Client: The target is a rhodanese-like domain-containing protein from Roseburia: MMEKEQMYGFEMIHMKDIQDIMKRERCMVVDLRDNESFRKDHFAGAKNFPFFYFEEWKNEIPQNVSLILYCEHGNQSMLAARKLRRRRGKIYTVMGGYRRKEKD
The starting nanobody, numbered sequentially, is: EVQLVESGGGLVQTGGSLRLSCTASGSLSDIIFMGWYRQVPGTQYELVAGIFLTGKTYYEDSVKGRFTISRDNAKNTLYLQMNSLKPEDTGMYYCAGLRFRSDEFSWGQGTQVTVSS

Co-folded model of the target and the binder:
């Protein structure tokens, strides 16, 4: 089935899908939350690029890898993905943001 | 700018059902994503369910199988059918949308859902 996410510039996924994507594609996992939230807990291997500074770092992202973006609630990652939609490579966003496990 | 107005909240007993509505001031045809967010007192907002312009839907794990998101393009209205409600579903429910050309989400004012034991 063709995903209309190509028209929007991103595909929405769940946090648990990240591992499967990393197995099939060269990926960079980007945590858009503030540094304090990142230091408390984050997806292993993620790089912290806070959304507040998006305009300063948007051109620092490698062009030839897939991006997996997550934020606190999911809305900022969708916005960032749309702002990056002209880059080469796929962009994924995590539904509902960084999902802490039930007891997390 | 799109205006979103929620309705359908209320008080219901555990096991009950509610249907939330979100009516847009303009056509839904250029809204790429619409969703229902909720805020349980003392917590941050969480995305409960979403629907893309394509019809593809997403659900938070805790509501999957109980809630159904849908849209009626003729009425410019997004619905959330909530079945088998639990006290944990209590919260303020907000409709949010992202238009094709927008750099920001539009938010409604919210409708309260309270599920009693």

Consultant: Every structure and every effect on binding here is computed, not measured.

Client: What happens with p.Ile32Leu in CDR1 and p.Phe100Met in CDR3?

Consultant: Predicted affinity rises, so this mutant becomes the baseline. Leu32 lies against the target's Tyr8 and Arg82, as isoleucine did, and position 100 keeps its backbone hydrogen bond to Arg82. The binder's Asp103 gains a salt bridge to target Arg85, which may explain the improvement, though neither mutation can be credited alone.

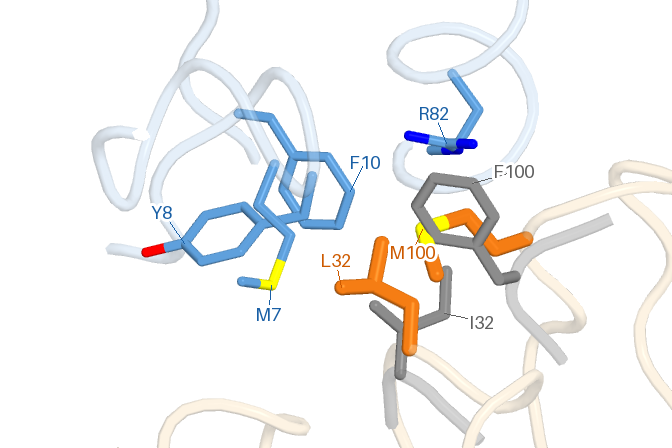
p.Ile32Leu and p.Phe100Met beside target Tyr8 and Arg82, with old side chains gray, new ones orange and target residues blue. These views use one predicted model apiece and draw its polar contacts as dashes; the discussion ignores those that don't recur across predictions.

Client: What about p.Tyr58Asn and p.Tyr59Leu in CDR2?

Consultant: Predicted binding is stronger, and both are kept. Asn58 still touches the target's Met12 and Met95 but loses the tyrosine's hydrogen bond to the Met12 backbone. Position 59 only grazes the target either way. These contacts don't explain the gain.

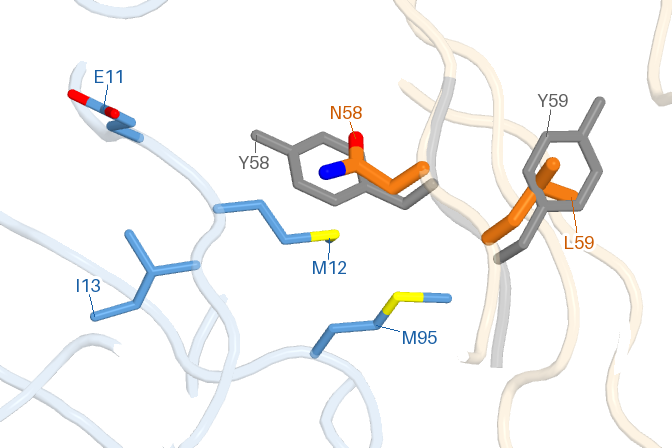
p.Tyr58Asn and p.Tyr59Leu near target Met12 and Met95.

Client: And p.Ser29Phe in CDR1, with p.Phe52Met, p.Lys56Arg and p.Leu59Tyr in CDR2?

Consultant: This mutant is more likely to bind, by the model, and becomes the baseline. Arg56 leaves the target's Lys4 to rest on Glu5 and form a salt bridge with Glu11, while the binder's Thr54 gains a hydrogen bond to Glu5. Better pairing with these acidic residues plausibly helps. Met52 keeps target Phe10 but gives up Tyr8 and Met12. Phe29 and the restored Tyr59 make little or no contact.

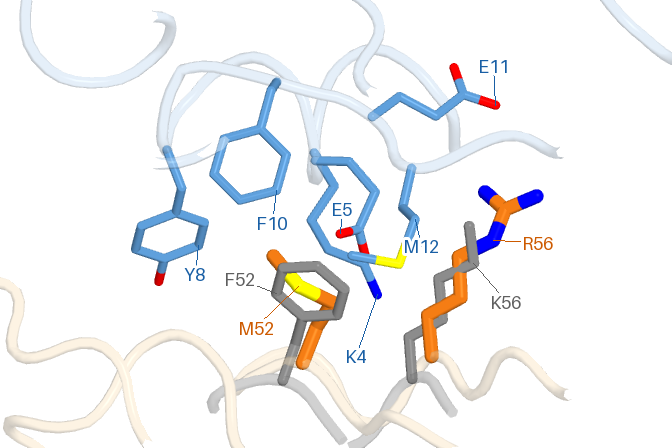
p.Phe52Met and p.Lys56Arg with target Glu5, Phe10 and Glu11.

Client: How do p.Phe33Trp in CDR1 and p.Asp103Tyr in CDR3 fare?

Consultant: Predicted affinity falls sharply, so the baseline stays. Asp103 forms salt bridges with Arg82 and Arg85 on a target helix; uncharged tyrosine loses both and leans on Lys83. Trp33 keeps the phenylalanine's partners, target Met12 and Met78, but other contacts with Glu5, Tyr8 and Phe10 disappear. The lost charge is a likely cause, and tryptophan's bulk may contribute.

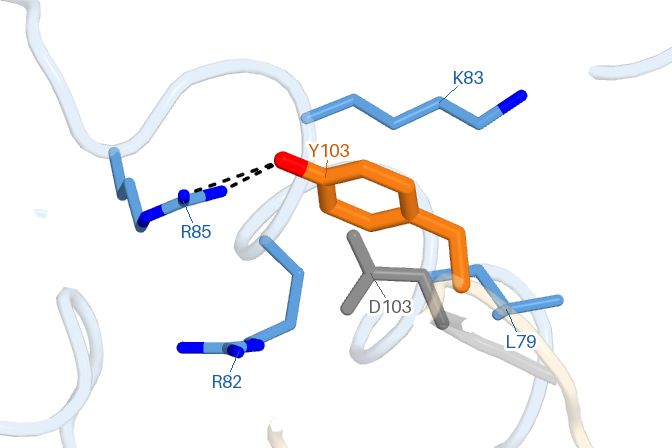
p.Asp103Tyr beside target Arg82, Lys83 and Arg85.

Client: What do p.Met52His and p.Asp103Gln do?

Consultant: They are predicted to be very harmful and are dropped. No reliable bound arrangement emerges, so there are no new contacts to read. Glutamine lacks the charge that suits the target's arginines, and histidine is a more polar neighbor for its Phe10.

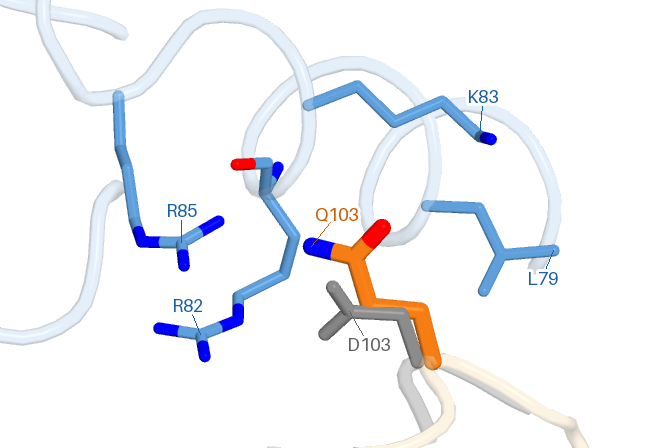
p.Asp103Gln laid onto the earlier design's pose, near target Arg82 and Arg85.

Client: And p.Leu32Phe with p.Asp103Leu?

Consultant: Predicted binding is much weaker, with no convincing placement, and neither is kept. Leucine cannot form Asp103's salt bridges, and a ring at 32 may crowd the target's Tyr8, Phe10 and Arg82.

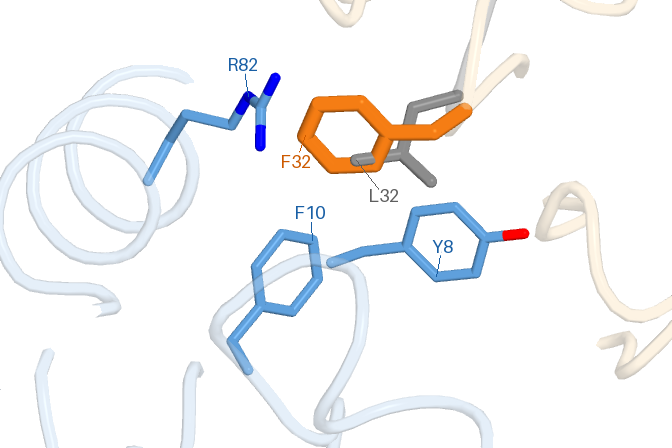
p.Leu32Phe among target Tyr8, Phe10 and Arg82.

Client: What if p.Leu32Phe comes with p.Gly50Leu, p.Arg56Lys and p.Met100Asp?

Consultant: The mutant is far less likely to bind, by the model, and is discarded. Its docking is uncertain, and there are several suspects. Besides the ring at 32, leucine adds bulk in CDR2 where Gly50 skims target Met95. Lysine may not reproduce Arg56's pairing with target Glu11, and aspartate puts a charge where Met100 lies against target Tyr8.

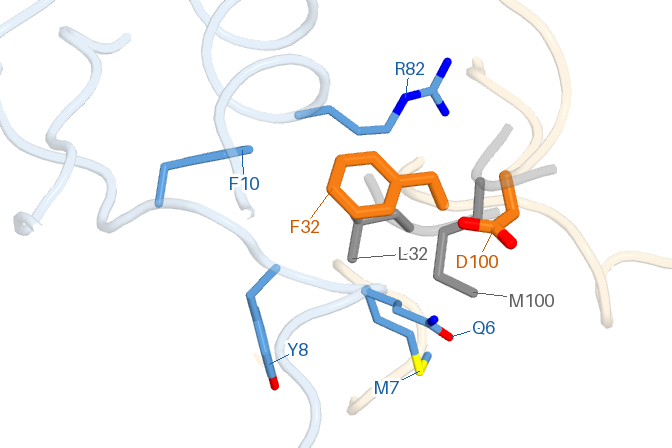
p.Leu32Phe and p.Met100Asp near target Tyr8, Phe10 and Arg82.

Client: What about p.Leu28Met alone, in CDR1?

Consultant: It is predicted to be helpful and joins the baseline. Neither side chain touches the target consistently, so contacts offer no explanation. An effect on loop shape is possible.

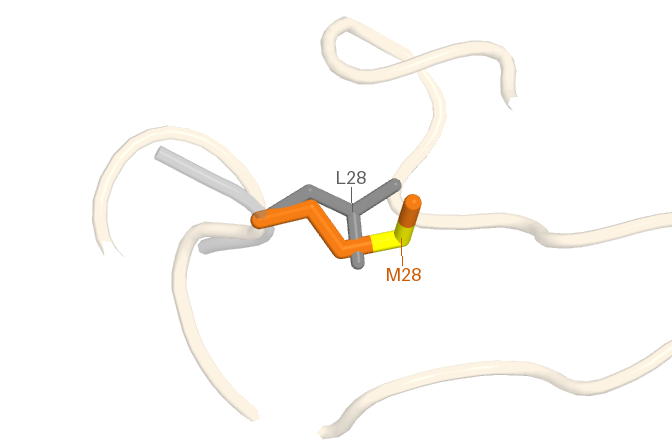
p.Leu28Met, with no target residue close enough to draw.

Client: Suppose p.Leu32Ile, p.Met52Phe and p.Asn58Tyr restore the starting residues?

Consultant: Predicted affinity falls steeply, so the baseline holds. Ile32 trades the target's Phe10 for Arg82, and Phe52 trades Glu5 for Met12. Tyr58 regains its bond to the Met12 backbone but loses the one Asn58 now makes to target His14. The binder's Thr54 and Met100 also stop packing against Glu5 and Tyr8, respectively, suggesting a poorer fit along the target's first helix.

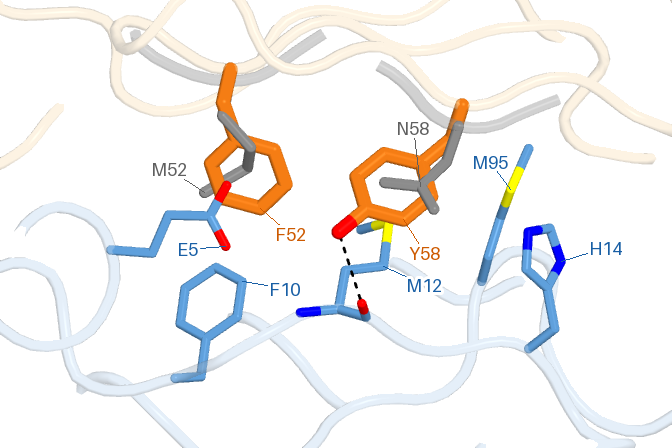
p.Asn58Tyr and p.Met52Phe with target Glu5, Phe10, Met12 and His14.

Client: And p.Phe33Trp, p.Asn58Tyr and p.Phe105Asn?

Consultant: Predicted binding is far weaker, and all are dropped. No dependable complex is predicted. Phe105, in CDR3, covers the target's Asn75, Met78 and Leu79, a largely greasy patch that small, polar asparagine probably suits badly. The larger residues at 33 and 58 may share the blame.

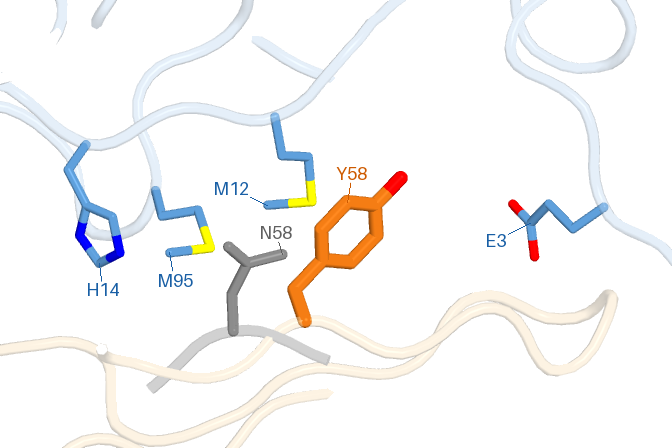
p.Asn58Tyr near target Met12, His14 and Met95.

Client: How about p.Phe29Leu, p.Met52Phe and p.Arg101Val?

Consultant: Predicted affinity falls, and the baseline is unchanged. Positions 29 and 101 have no lasting target contact before or after. Phe52 again swaps target Glu5 for Met12, and the binder's Thr54 loses Glu5 too, hydrogen bond included. Flexible methionine may let CDR2 settle there better than a ring does.

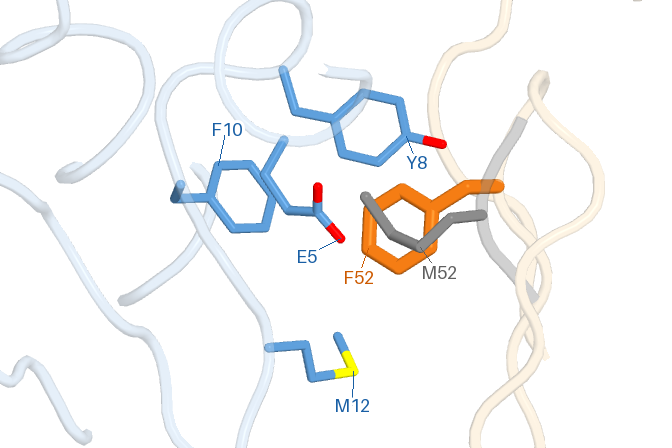
p.Met52Phe with target Glu5, Phe10 and Met12.

Client: What comes of p.Thr57Ala, p.Asn58Met and p.Glu104Ser?

Consultant: Predicted binding is stronger, and all three enter the baseline. Met58 gives up the hydrogen bond to target His14 but spreads across Met12, Ile13, His14 and Met95, a mostly hydrophobic surface suited to its pliable chain. The binder's Arg56 gains a bond to the Met12 backbone, although Tyr37 loses one to the target's His73 backbone and Thr54 loses some packing. With positions 57 and 104 hardly involved, Met58 is the likeliest contributor, but it isn't tested alone.

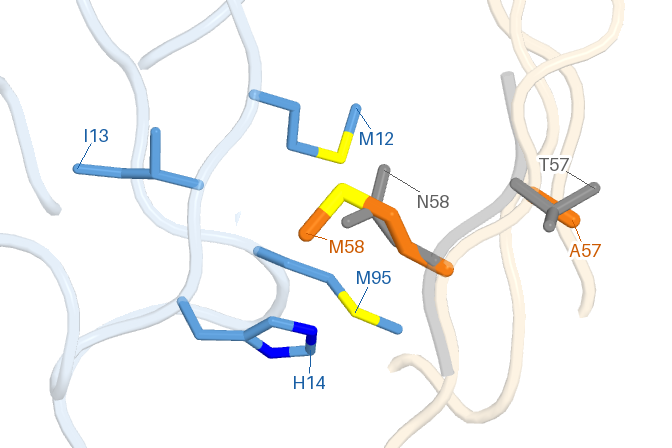
p.Asn58Met and p.Thr57Ala near target Met12, Ile13, His14 and Met95.

Client: And p.Met28Leu with p.Met58Tyr?

Consultant: The mutant is less likely to bind, by the model, so both methionines stay. Tyr58 hydrogen-bonds to the target's Glu5 and Met12 backbone but abandons Ile13 and His14. The binder's Arg56 exchanges its Met12 bond for a salt bridge to Glu11. Broad packing may matter more here than polar bonds, though reversing the favorable mutation at 28 could also explain the loss.

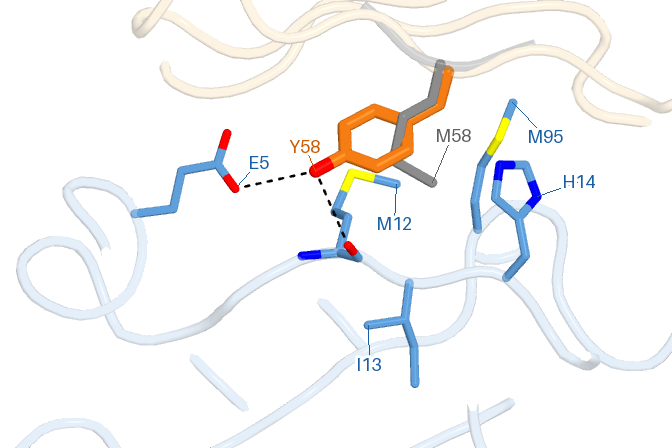
p.Met58Tyr with target Glu5, Met12, Ile13 and His14.

Client: What do p.Gly50Ile and p.Tyr59Asn do?

Consultant: They are predicted to be strongly harmful and are rejected. The model finds no trustworthy placement. Both original residues only brush the target near Met95, but glycine may leave room that branched isoleucine would fill.

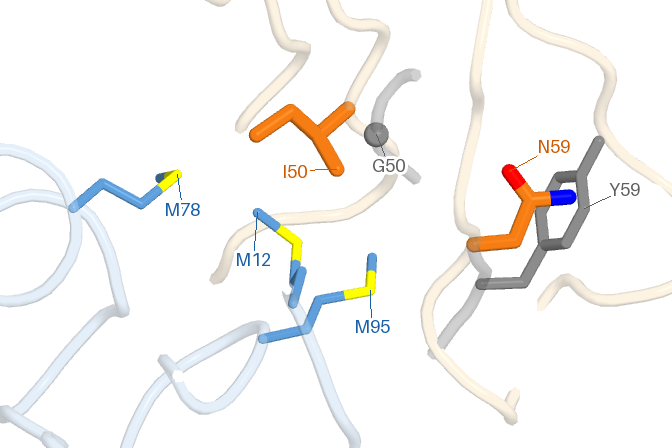
p.Gly50Ile and p.Tyr59Asn near target Met12, Met78 and Met95.

Client: What about p.Leu53Lys, p.Asp103Leu and p.Ser104Gln?

Consultant: Predicted affinity falls a long way, and none is kept. Leu103 still touches the target's Arg82, but the salt bridges to Arg82 and Arg85 vanish, as does one between framework Glu46 and target Arg99. Lys53 stays on target Tyr8, and Gln104 has no regular partner. Packing alone seems a poor substitute for charge pairing.

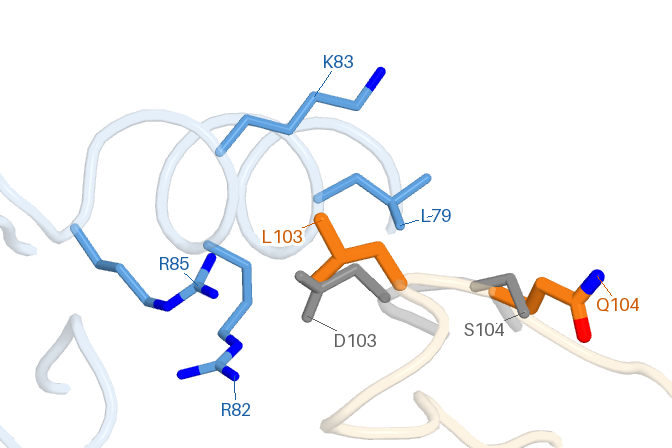
p.Asp103Leu and p.Ser104Gln beside target Leu79, Arg82 and Arg85.

Client: And p.Leu53Asp by itself?

Consultant: Predicted binding is much weaker, so Leu53 stays. Aspartate keeps contact with the target's Tyr8 and even adds a hydrogen bond, but the binder's Met100 loses Tyr8 and Arg56 loses its packing on Glu5. A charge beside that ring probably costs more than the bond repays.

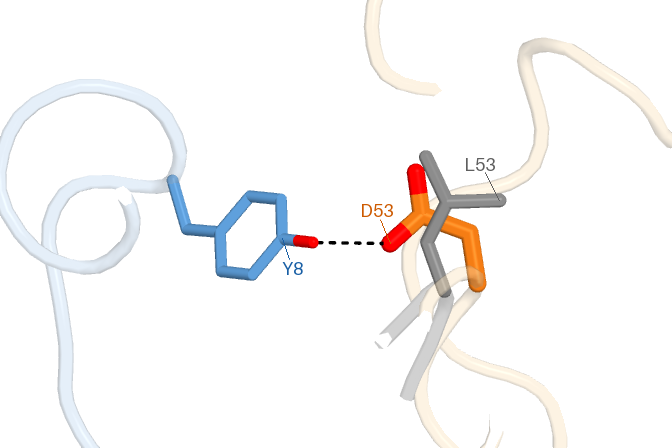
p.Leu53Asp beside target Tyr8.

Client: How does p.Thr54Met fare?

Consultant: It is predicted to be harmless but no real gain, so the baseline keeps threonine. A hydrogen bond to the target's Glu5 gives way to packing against Tyr8, apparently an even trade.

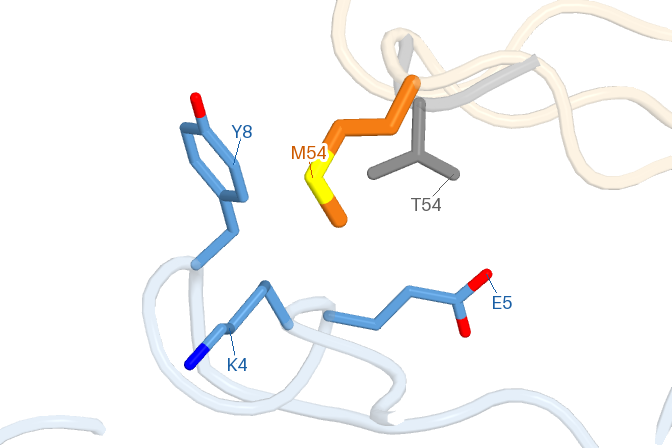
p.Thr54Met near target Lys4, Glu5 and Tyr8.

Client: And p.Leu53Ile?

Consultant: Predicted affinity is about the same, and leucine stays. Isoleucine rests on the target's Tyr8 just as leucine does, which suggests that hydrophobic character matters more here than exact branching.

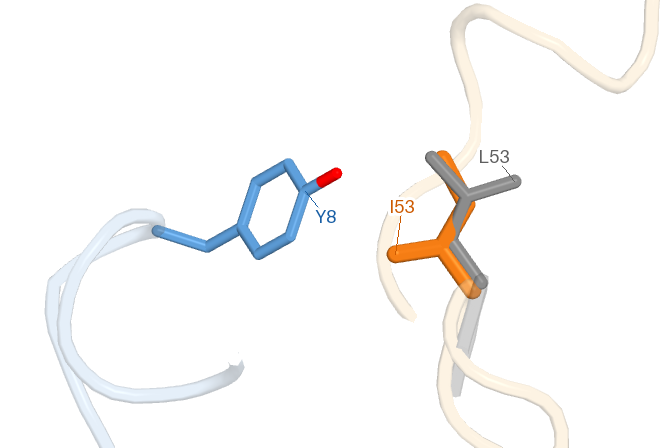
p.Leu53Ile beside target Tyr8.

Client: What about p.Leu32His, p.Gly50Asn, p.Tyr59Phe and p.Leu98Val?

Consultant: This mutant is much less likely to bind, by the model, and is set aside. No credible complex emerges. Polar His32 and shorter Val98, in CDR3, may weaken the packing around target Phe10, which both leucines touch. Position 50 again gains a side chain, while 59 loses just a hydroxyl. Their effects can't be separated.

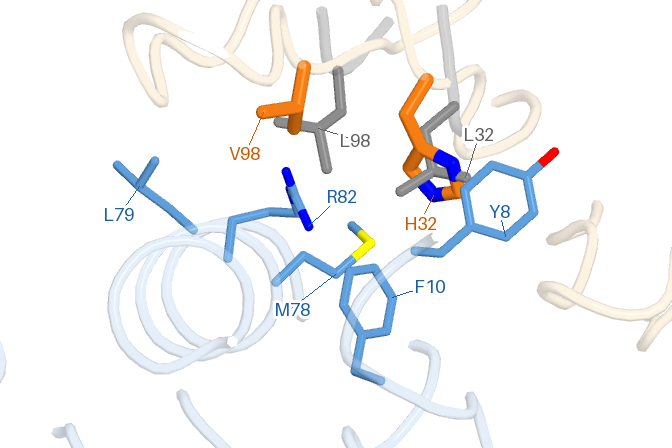
p.Leu98Val and p.Leu32His near target Tyr8 and Phe10.

Client: Which design is best overall?

Consultant: The baseline reached with p.Thr57Ala, p.Asn58Met and p.Glu104Ser, which also carries p.Leu28Met, p.Ser29Phe, p.Ile32Leu, p.Phe52Met, p.Lys56Arg and p.Phe100Met. Its interface is confidently modelled, and its predicted binding is far stronger than the starting nanobody's: EVQLVESGGGLVQTGGSLRLSCTASGSMFDILFMGWYRQVPGTQYELVAGIMLTGRAMYEDSVKGRFTISRDNAKNTLYLQMNSLKPEDTGMYYCAGLRMRSDSFSWGQGTQVTVSS

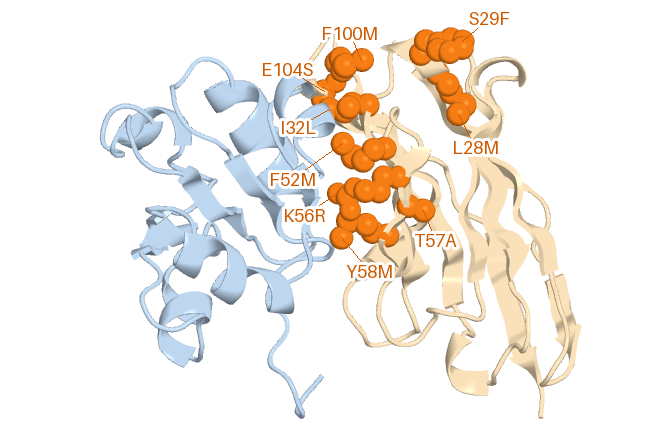
The whole final complex, target pale blue and binder pale orange, with side chains that differ from the start as orange spheres.

Client: So what does this target want from a binder?

Consultant: The predictions favor hydrophobic packing flanked by matched charges. The binder's Leu32, Met52, Leu98, Met100 and a leucine or isoleucine at 53 surround the target's Tyr8 and Phe10. Phe33 and Phe105 cover target Met12, Met78 and Leu79, and flexible Met58 spans Met12 to His14 and Met95. Asp103 supplies a negative charge for target Arg82 and Arg85, and Arg56 a positive one for Glu5. The framework contributes too, with Gln44 and Tyr45 at target His73, Glu46 at Arg99, and Leu47 at Met95. Away from the interface, methionine is favored at 28.

The clearest thing to avoid is aspartate at 53. The predictions also disfavor losing the charge at 103, any side chain tried at 50, rings at 32, 52 or 58, tryptophan at 33 and asparagine at 105, though each of these appears only alongside other mutations.